Antibody Fv substitutions against a STAS/SEC14 domain-containing protein

The target is a STAS/SEC14 domain-containing protein: MNIHTQNRPEWKYHLNTEYIYIDFSGLNSDKDILNQIEMAVAMGLERPDKSVRALVHFKGARTNPGTTRQMAILGKMVQPKIKKSVLVGSSDFLSLLVKVYTSQTGSKIKFFTDMSVALEYLTSN

The starting Fv, numbered sequentially along each chain: VH: QVQLVQSGAEVKKPGASVKVSCKASGYNFTIFLVHWVRQAPGQGLEWVGWILPFTGDTFYAQKFRGRVTMTRDTSISTAYMELSRLRSDDTAVYYCARLRTFLFSRLTPDAPWGRGTLVTVSS VL: QAVLTQPPSVSGAPGQRVTISCTGSSSKIGDDNGIHWYQQLPGTAPKLLIYENNKRASGVPDRFSGSKSGTSASLAITGLQAEDEADYYCQSFEYSLDIVVFGGGTQLTVL

The predicted pose of the binder on its target:
Amino acid sequence: MNIHTQNRPEWKYHLNTEYIYIDFSGLNSDKDILNQIEMAVAMGLERPDKSVRALVHFKGARTNPGTTRQMAILGKMVQPKIKKSVLVGSSDFLSLLVKVYTSQTGSKIKFFTDMSVALEYLTSN
Amino acid sequence: QVQLVQSGAEVKKPGASVKVSCKASGYNFTIFLVHWVRQAPGQGLEWVGWILPFTGDTFYAQKFRGRVTMTRDTSISTAYMELSRLRSDDTAVYYCARLRTFLFSRLTPDAPWGRGTLVTVSS
Amino acid sequence: QAVLTQPPSVSGAPGQRVTISCTGSSSKIGDDNGIHWYQQLPGTAPKLLIYENNKRASGVPDRFSGSKSGTSASLAITGLQAEDEADYYCQSFEYSLDIVVFGGGTQLTVL
């Protein structure tokens, strides 16, 4: 049984609007976090410019400075494909990470603590 | 088939600069890091740094910061490494390579290397 | 600070088994990306031999194998042949430091 296949990024729909769901829940190693991001970026890069809506669910995952830098490099690669993106998490620490990430990538990812609110924002327009 | 074709040998005087090229073919040049590794005569492998061609982002080993500049031209799938203020102990073969690191390298098992470029620094 | 230490040389007779060690300066070295092994024949560029501790690169014979336990990785060559005479390097990537680390290299002599 391969547990990481249940956390793989996947295309989902909310109110007939497609988005990519990227769940980091339960990931606690740099390898697993980076693998998840690499898969998501590869999926996004296949799409037209400014067409991708992304939901990042970050709960209980851990990062370090090297992993954060690698995440920013990958995030910067995918930005031309992104139409909208949101991060759903539960702490002031995560909102600080979003500020660092956006400053390094140019991402307009917005932080939310409520999944329903995040989805409504992500699929609007 | 994947190939990394490097520019020819160079002879330089101390204080000069050298720019080595690495032309890639047979794969998507833009999404894989290009690493530079050098090997002085009779010595081991020494990592210099990497460039991501897609973004132009670089990361240099501390020993080379301030003297090395890595660039690329994605229109011709070519990476460059420039080393300035050359000294005699910079005499080495300089390789470009795709190393097993991160950024899609885990999705493919290969790790191609160029044949190397000899840079000789002498008076 | 991350260092990979290899013996400077090893030797063996044709048909014998030899091992080359690669010992990390930290208990975490190779944990994220594994340890990779390269063969460098005289006058040539290095070639990937083993990746992610124990996976053989394409075209590499079964007599080459790798393993890792804690801070130590090992390359084993069985049925030693004259063409195995080369330099061997281990390599890691350290996610937390964003660096590539090579071992110092091991010269294999076939007696």

All structures and effects on binding described here are computational predictions, not measurements.

Design 1. Heavy-chain Leu52 to Val should come out ahead of the starting baseline if tested. In CDR-H2, the leucine lies against target Met77, whereas the shorter valine meets target Ile73. Heavy-chain Asp57 also settles against Ile73, and light-chain Asp98 against target Gly66, suggesting that the smaller residue lets the Fv seat better on this helix. Val52 is carried forward.

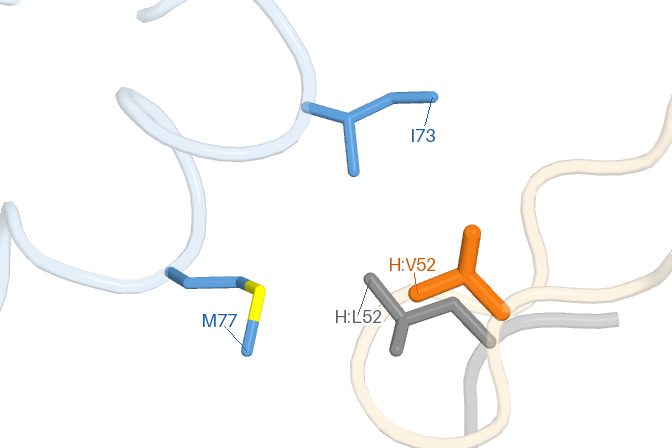
Heavy-chain Leu52 to Val, with the old side chain gray, the new one orange, and target Ile73 and Met77 blue. These views use one predicted model apiece and draw its polar contacts as dashes; only those that persist from model to model count as bonds in the text.

Design 2. Light-chain Phe93 to Met performs worse than the baseline in the prediction. Either side chain in this CDR-L3 position only grazes target Gln70, so the contacts do not explain the loss. The ring may support the loop's shape, and Phe93 stays.

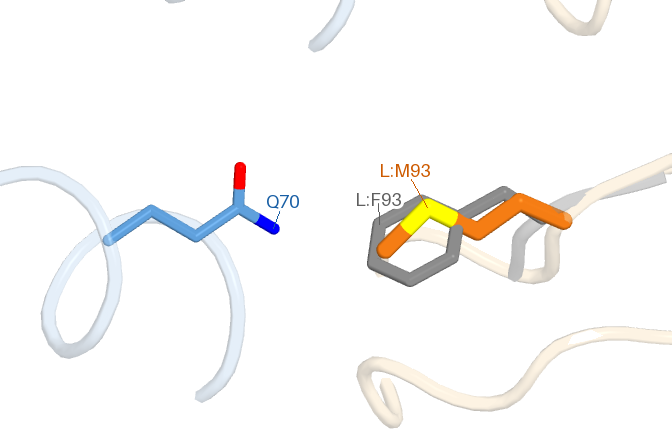
Light-chain Phe93 to Met beside target Gln70.

Design 3. With heavy-chain Ile31 to Leu, Val52 to Leu, Phe54 to Tyr and Phe102 to Tyr, the Fv is expected to bind far less tightly. Tyr54 adds a hydrogen bond to the backbone of target Met77, Tyr102 still rests on target Gln70, and Leu31 eases away from Met77. Restoring Leu52 undoes the Ile73 and Gly66 contacts gained on the target in design 1. That reversal probably contributes, though no substitution is isolated, and none is kept.

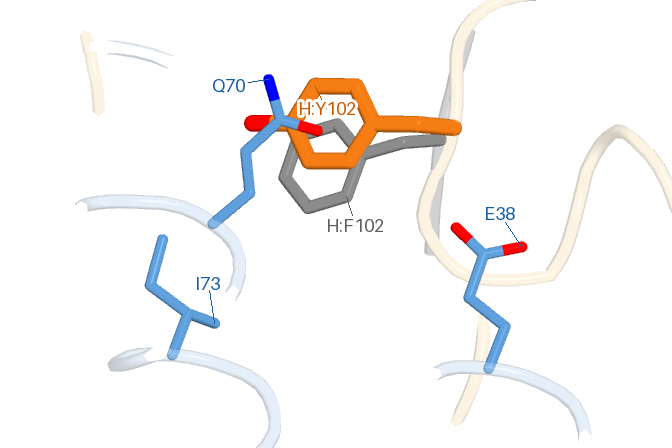
Heavy-chain Phe102 to Tyr with target Glu38, Gln70 and Ile73.

Design 4. Light-chain Glu52 to Met leaves the modelled hold looser than the baseline's. The CDR-L2 glutamate is just within reach of target Lys31, while methionine finds no lasting contact. Losing the charge attraction is a likely cost, and Glu52 stays.

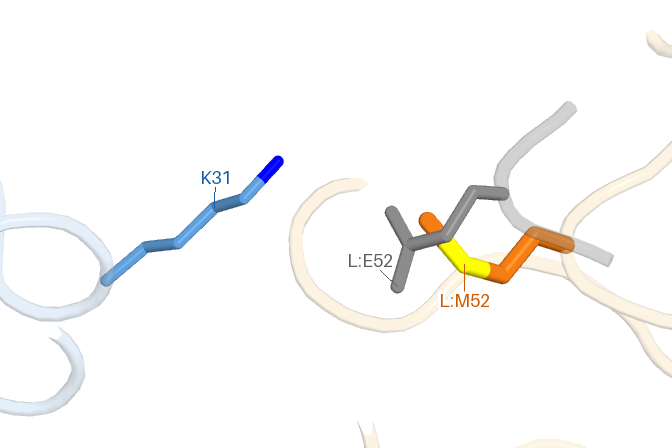
Light-chain Glu52 to Met near target Lys31.

Design 5. Light-chain Asp32 to Thr lowers the predicted affinity. The CDR-L1 aspartate skims target Ser29, Asp30 and Lys31, and threonine sits more closely against the last two. Elsewhere, however, heavy-chain Asp57 leaves target Ile73, heavy-chain Phe59 leaves target Arg69, and light-chain Asp98 leaves target Gly66. The local gain seems to cost the fit along that helix, so Asp32 stays.

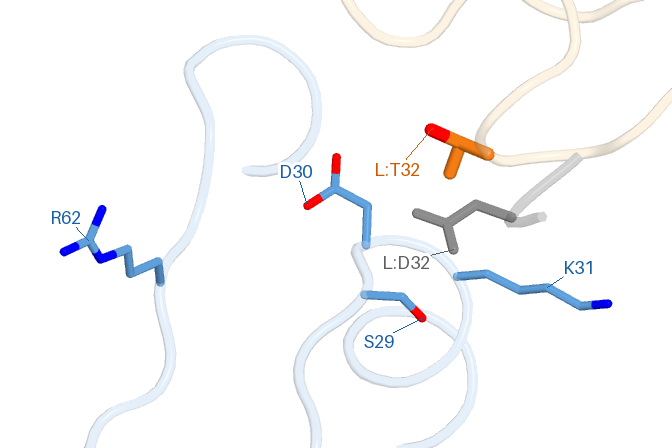
Light-chain Asp32 to Thr with target Ser29, Asp30 and Lys31.

Design 6. The heavy-chain Ile31 to Leu variant shows improved computed binding. In CDR-H1, isoleucine presses on target Met77, while leucine only brushes it and target Leu45. Light-chain Ser96 picks up target Asn64, but heavy-chain Phe104 loses target Val41 and Ala42. These exchanges do not readily explain the gain. Leu31 joins the baseline.

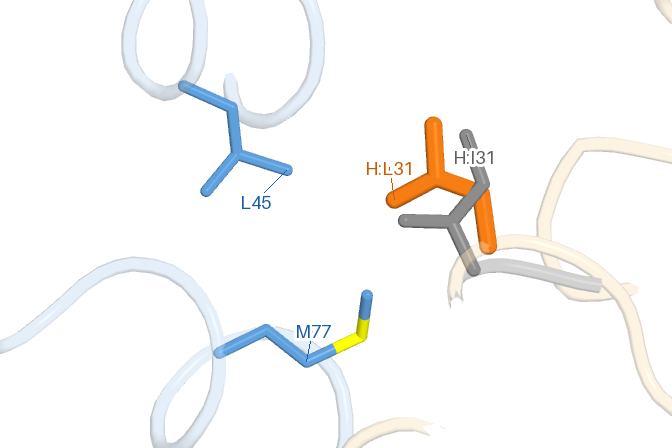
Heavy-chain Ile31 to Leu beside target Leu45 and Met77.

Design 7. Heavy-chain Arg106 to Gly, with light-chain Asp32 to Glu, Glu52 to Met and Tyr95 to Trp, should fall far behind the baseline. No reliable bound arrangement emerges, so only the old contacts can guide us. Arg106 and Glu52 form salt bridges with target Glu38 and Lys31 respectively, Asp32 meets target Ser29, and Tyr95 lies across target Asp30, Lys31 and Leu34. Removing those charge pairs while enlarging nearby side chains could account for the loss. The baseline stands.

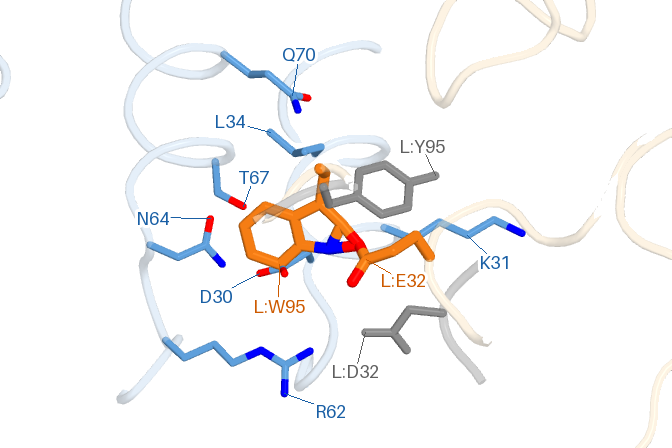
Light-chain Tyr95 to Trp and Asp32 to Glu, laid onto the earlier pose near target Asp30, Lys31 and Leu34.

Design 8. Light-chain Ser96 to Arg is predicted to perform about on par with the baseline. Both residues touch target Asn64 and make a backbone-to-backbone hydrogen bond with target Gly66. This CDR-L3 position appears to work mainly through its main chain, which would explain the tolerance. Ser96 stays.

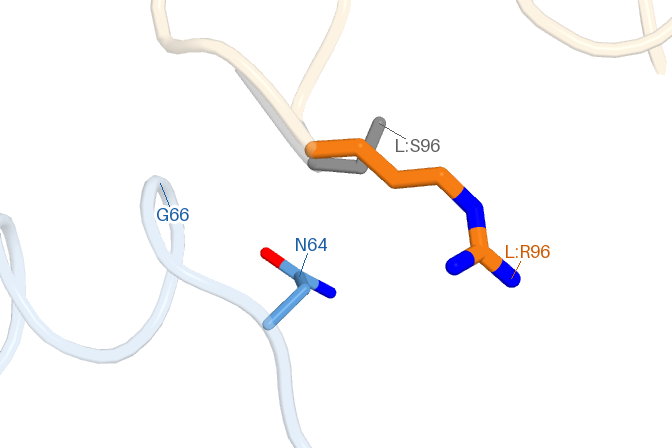
Light-chain Ser96 to Arg with target Asn64 and Gly66.

Design 9. After heavy-chain Phe54 to Trp, Thr55 to Arg, Phe102 to Met and Leu103 to Gly, the Fv is expected to bind far less tightly. It cannot be placed on the target with confidence. In the baseline, Phe54, Phe102 and Leu103 together cover target Ile73, Leu74 and Met77, and Thr55 touches target Lys76. Glycine would strip away hydrophobic surface and loosen CDR-H3, while arginine could repel the lysine, but the causes cannot be separated. All four are dropped.

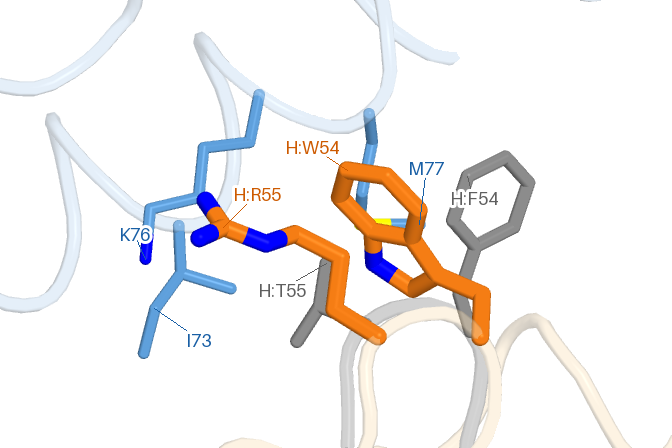
Heavy-chain Thr55 to Arg and Phe54 to Trp, laid onto the earlier pose beside target Ile73, Lys76 and Met77.

Design 10. Heavy-chain Val52 to Asn makes the predicted hold far looser. Valine rests on target Ile73, and with asparagine no dependable complex is obtained. The two are similar in size, so the likely problem is burying a polar amide against a hydrocarbon side chain. Val52 stays.

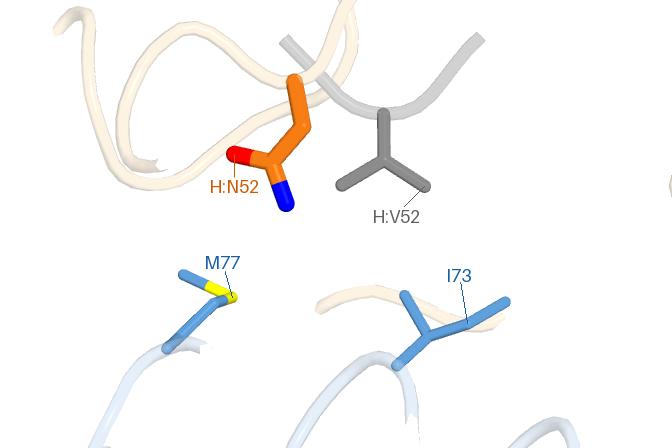
Heavy-chain Val52 to Asn with target Ile73 and Met77.

Design 11. Heavy-chain Thr55 to Trp compromises the computed affinity. Threonine touches target Lys76; tryptophan also hydrogen-bonds to that residue's backbone and spreads onto target Met77 and Pro80. Yet heavy-chain Asp57 loses target Ile73, so the bulky ring may shift CDR-H2 from a better position. Thr55 stays.

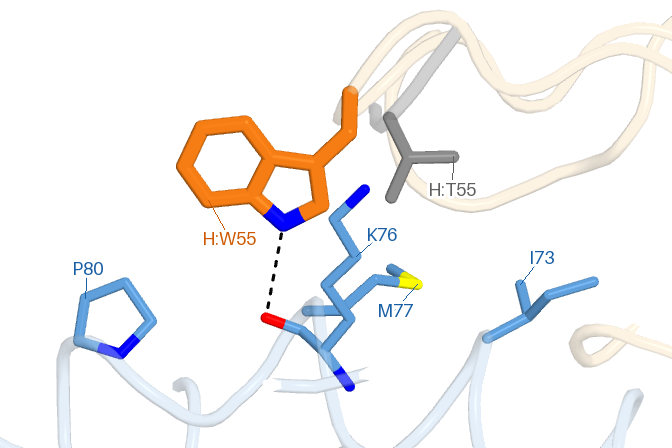
Heavy-chain Thr55 to Trp with target Ile73, Lys76, Met77 and Pro80.

Design 12. Combining heavy-chain Val34 to Pro and Phe54 to Tyr with light-chain Phe93 to Tyr and Asp98 to Phe greatly reduces predicted binding. The bound position becomes uncertain. Phenylalanine cannot replace Asp98's salt bridge to target Arg69 or its hydrogen bond to target Gln70. Val34 has no stable target contact, but proline there could distort the base of CDR-H1. Either might contribute, as might the tyrosines, and the baseline stands.

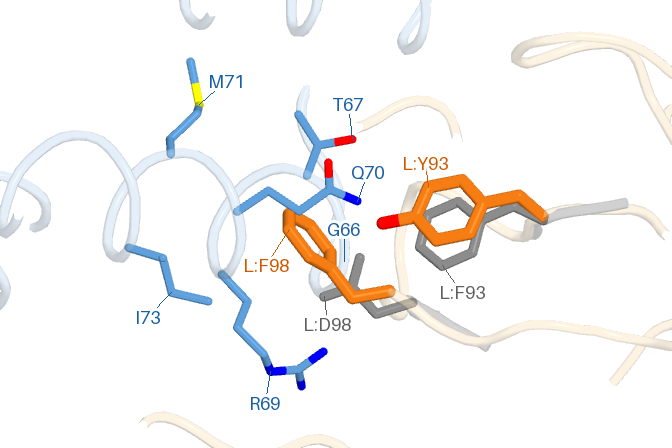
Light-chain Asp98 to Phe and Phe93 to Tyr, laid onto the earlier pose near target Gly66, Arg69 and Gln70.

Design 13. Heavy-chain Thr30 to Trp and Phe59 to Tyr, with light-chain Asp32 to Tyr and Leu97 to Ser, should finish far behind the baseline. Both heavy-chain positions keep their contacts. Tyr32 trades target Ser29 for Lys31 and Leu34 and hydrogen-bonds to target Glu38. Meanwhile Ser97 loses touch with the target, and light-chain Ser96 loses its backbone bond to target Gly66. This partial release of CDR-L3 may outweigh the new contacts, and nothing is kept.

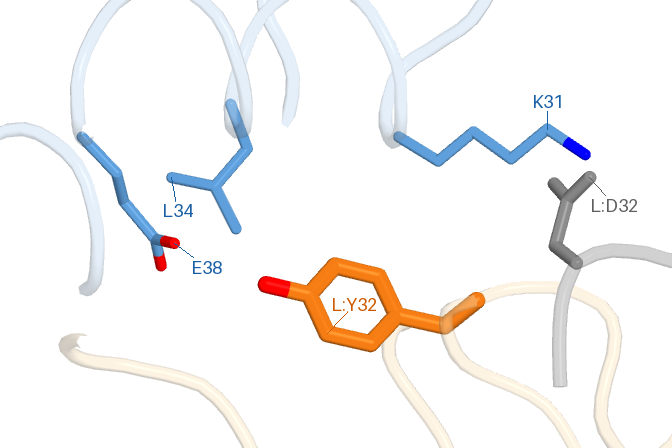
Light-chain Asp32 to Tyr with target Lys31, Leu34 and Glu38, the old binder laid onto the new pose.

Design 14. Heavy-chain Phe54 to Met and Phe102 to Trp, with light-chain Gly34 to Asp and Glu94 to Asp, is predicted to outperform the baseline. Trp102 keeps target Gln70 and Ile73 and extends to Leu74, which heavy-chain Leu103 gives up. Asp34 forms a salt bridge with target Lys31 where glycine had no stable contact. Met54 still lies on target Met77, and position 94 remains off the interface. The larger ring and new charge pair are plausible contributors, though neither is tested alone. All four enter the baseline.

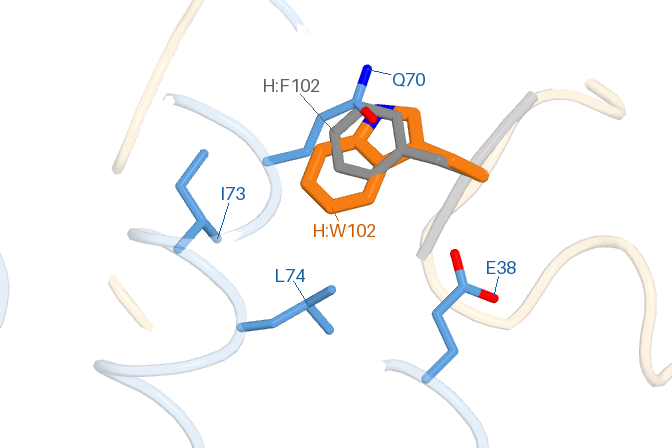
Heavy-chain Phe102 to Trp with target Glu38, Gln70, Ile73 and Leu74.

Design 15. Following heavy-chain Leu31 to Tyr, Val52 to Tyr, Thr55 to Ile and Arg106 to Val, binding is expected to be far weaker. No trustworthy complex results. Leu31 and Thr55 make only glancing contacts in the baseline, so suspicion falls more on the other two. Tyr52 may crowd target Ile73, and Val106 cannot reproduce arginine's salt bridge to target Glu38 or its hydrogen bond to Asn35. None is kept.

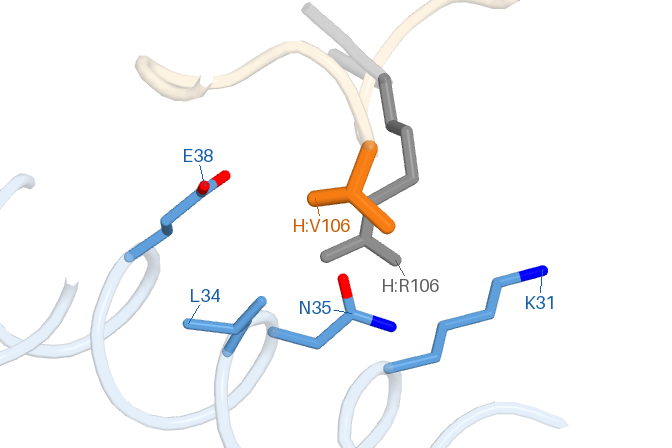
Heavy-chain Arg106 to Val with target Lys31, Leu34, Asn35 and Glu38.

Design 14 is the best overall and is predicted to bind far better than the start. It carries heavy-chain Leu31, Val52, Met54 and Trp102, and light-chain Asp34 and Asp94.

Its sequence: VH: QVQLVQSGAEVKKPGASVKVSCKASGYNFTLFLVHWVRQAPGQGLEWVGWIVPMTGDTFYAQKFRGRVTMTRDTSISTAYMELSRLRSDDTAVYYCARLRTWLFSRLTPDAPWGRGTLVTVSS VL: QAVLTQPPSVSGAPGQRVTISCTGSSSKIGDDNDIHWYQQLPGTAPKLLIYENNKRASGVPDRFSGSKSGTSASLAITGLQAEDEADYYCQSFDYSLDIVVFGGGTQLTVL

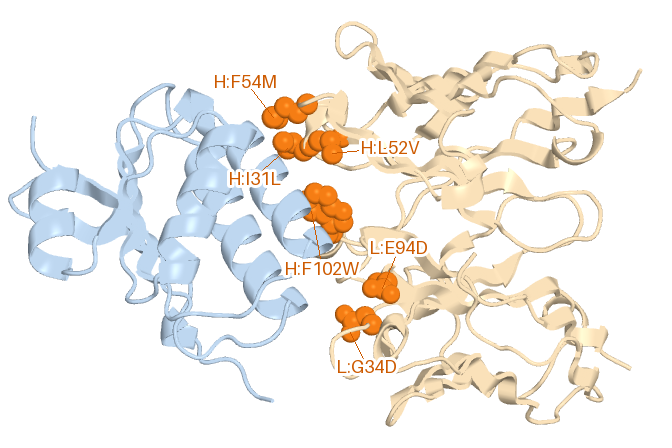
The final complex, with the target pale blue, the binder pale orange and side chains that differ from the start as orange spheres.

The predictions favor hydrophobic heavy-chain cover for target Ile73, Leu74 and Met77: a compact valine at 52, accompanied in the best design by Trp50, Met54, Trp102 and Leu103, with leucine preferred at peripheral position 31. Target Glu38 is held by heavy-chain Arg106 and the backbone of heavy-chain Leu103 and Phe104, whose ring covers target Ala42 and Leu45.

From the light chain they favor acids, with Asp34 and Glu52 toward target Lys31 and Asp98 toward target Arg69 and Gln70. They also favor keeping light-chain Asp32 and Phe93, along with Tyr95 against target Lys31 and Leu34, and the Ser96 backbone against target Gly66. They argue against a polar amide at heavy-chain 52, a bulky ring at heavy-chain 55, removing charge pairs, and adding local contacts at the expense of the fit along the target helix from Gly66 to Met77.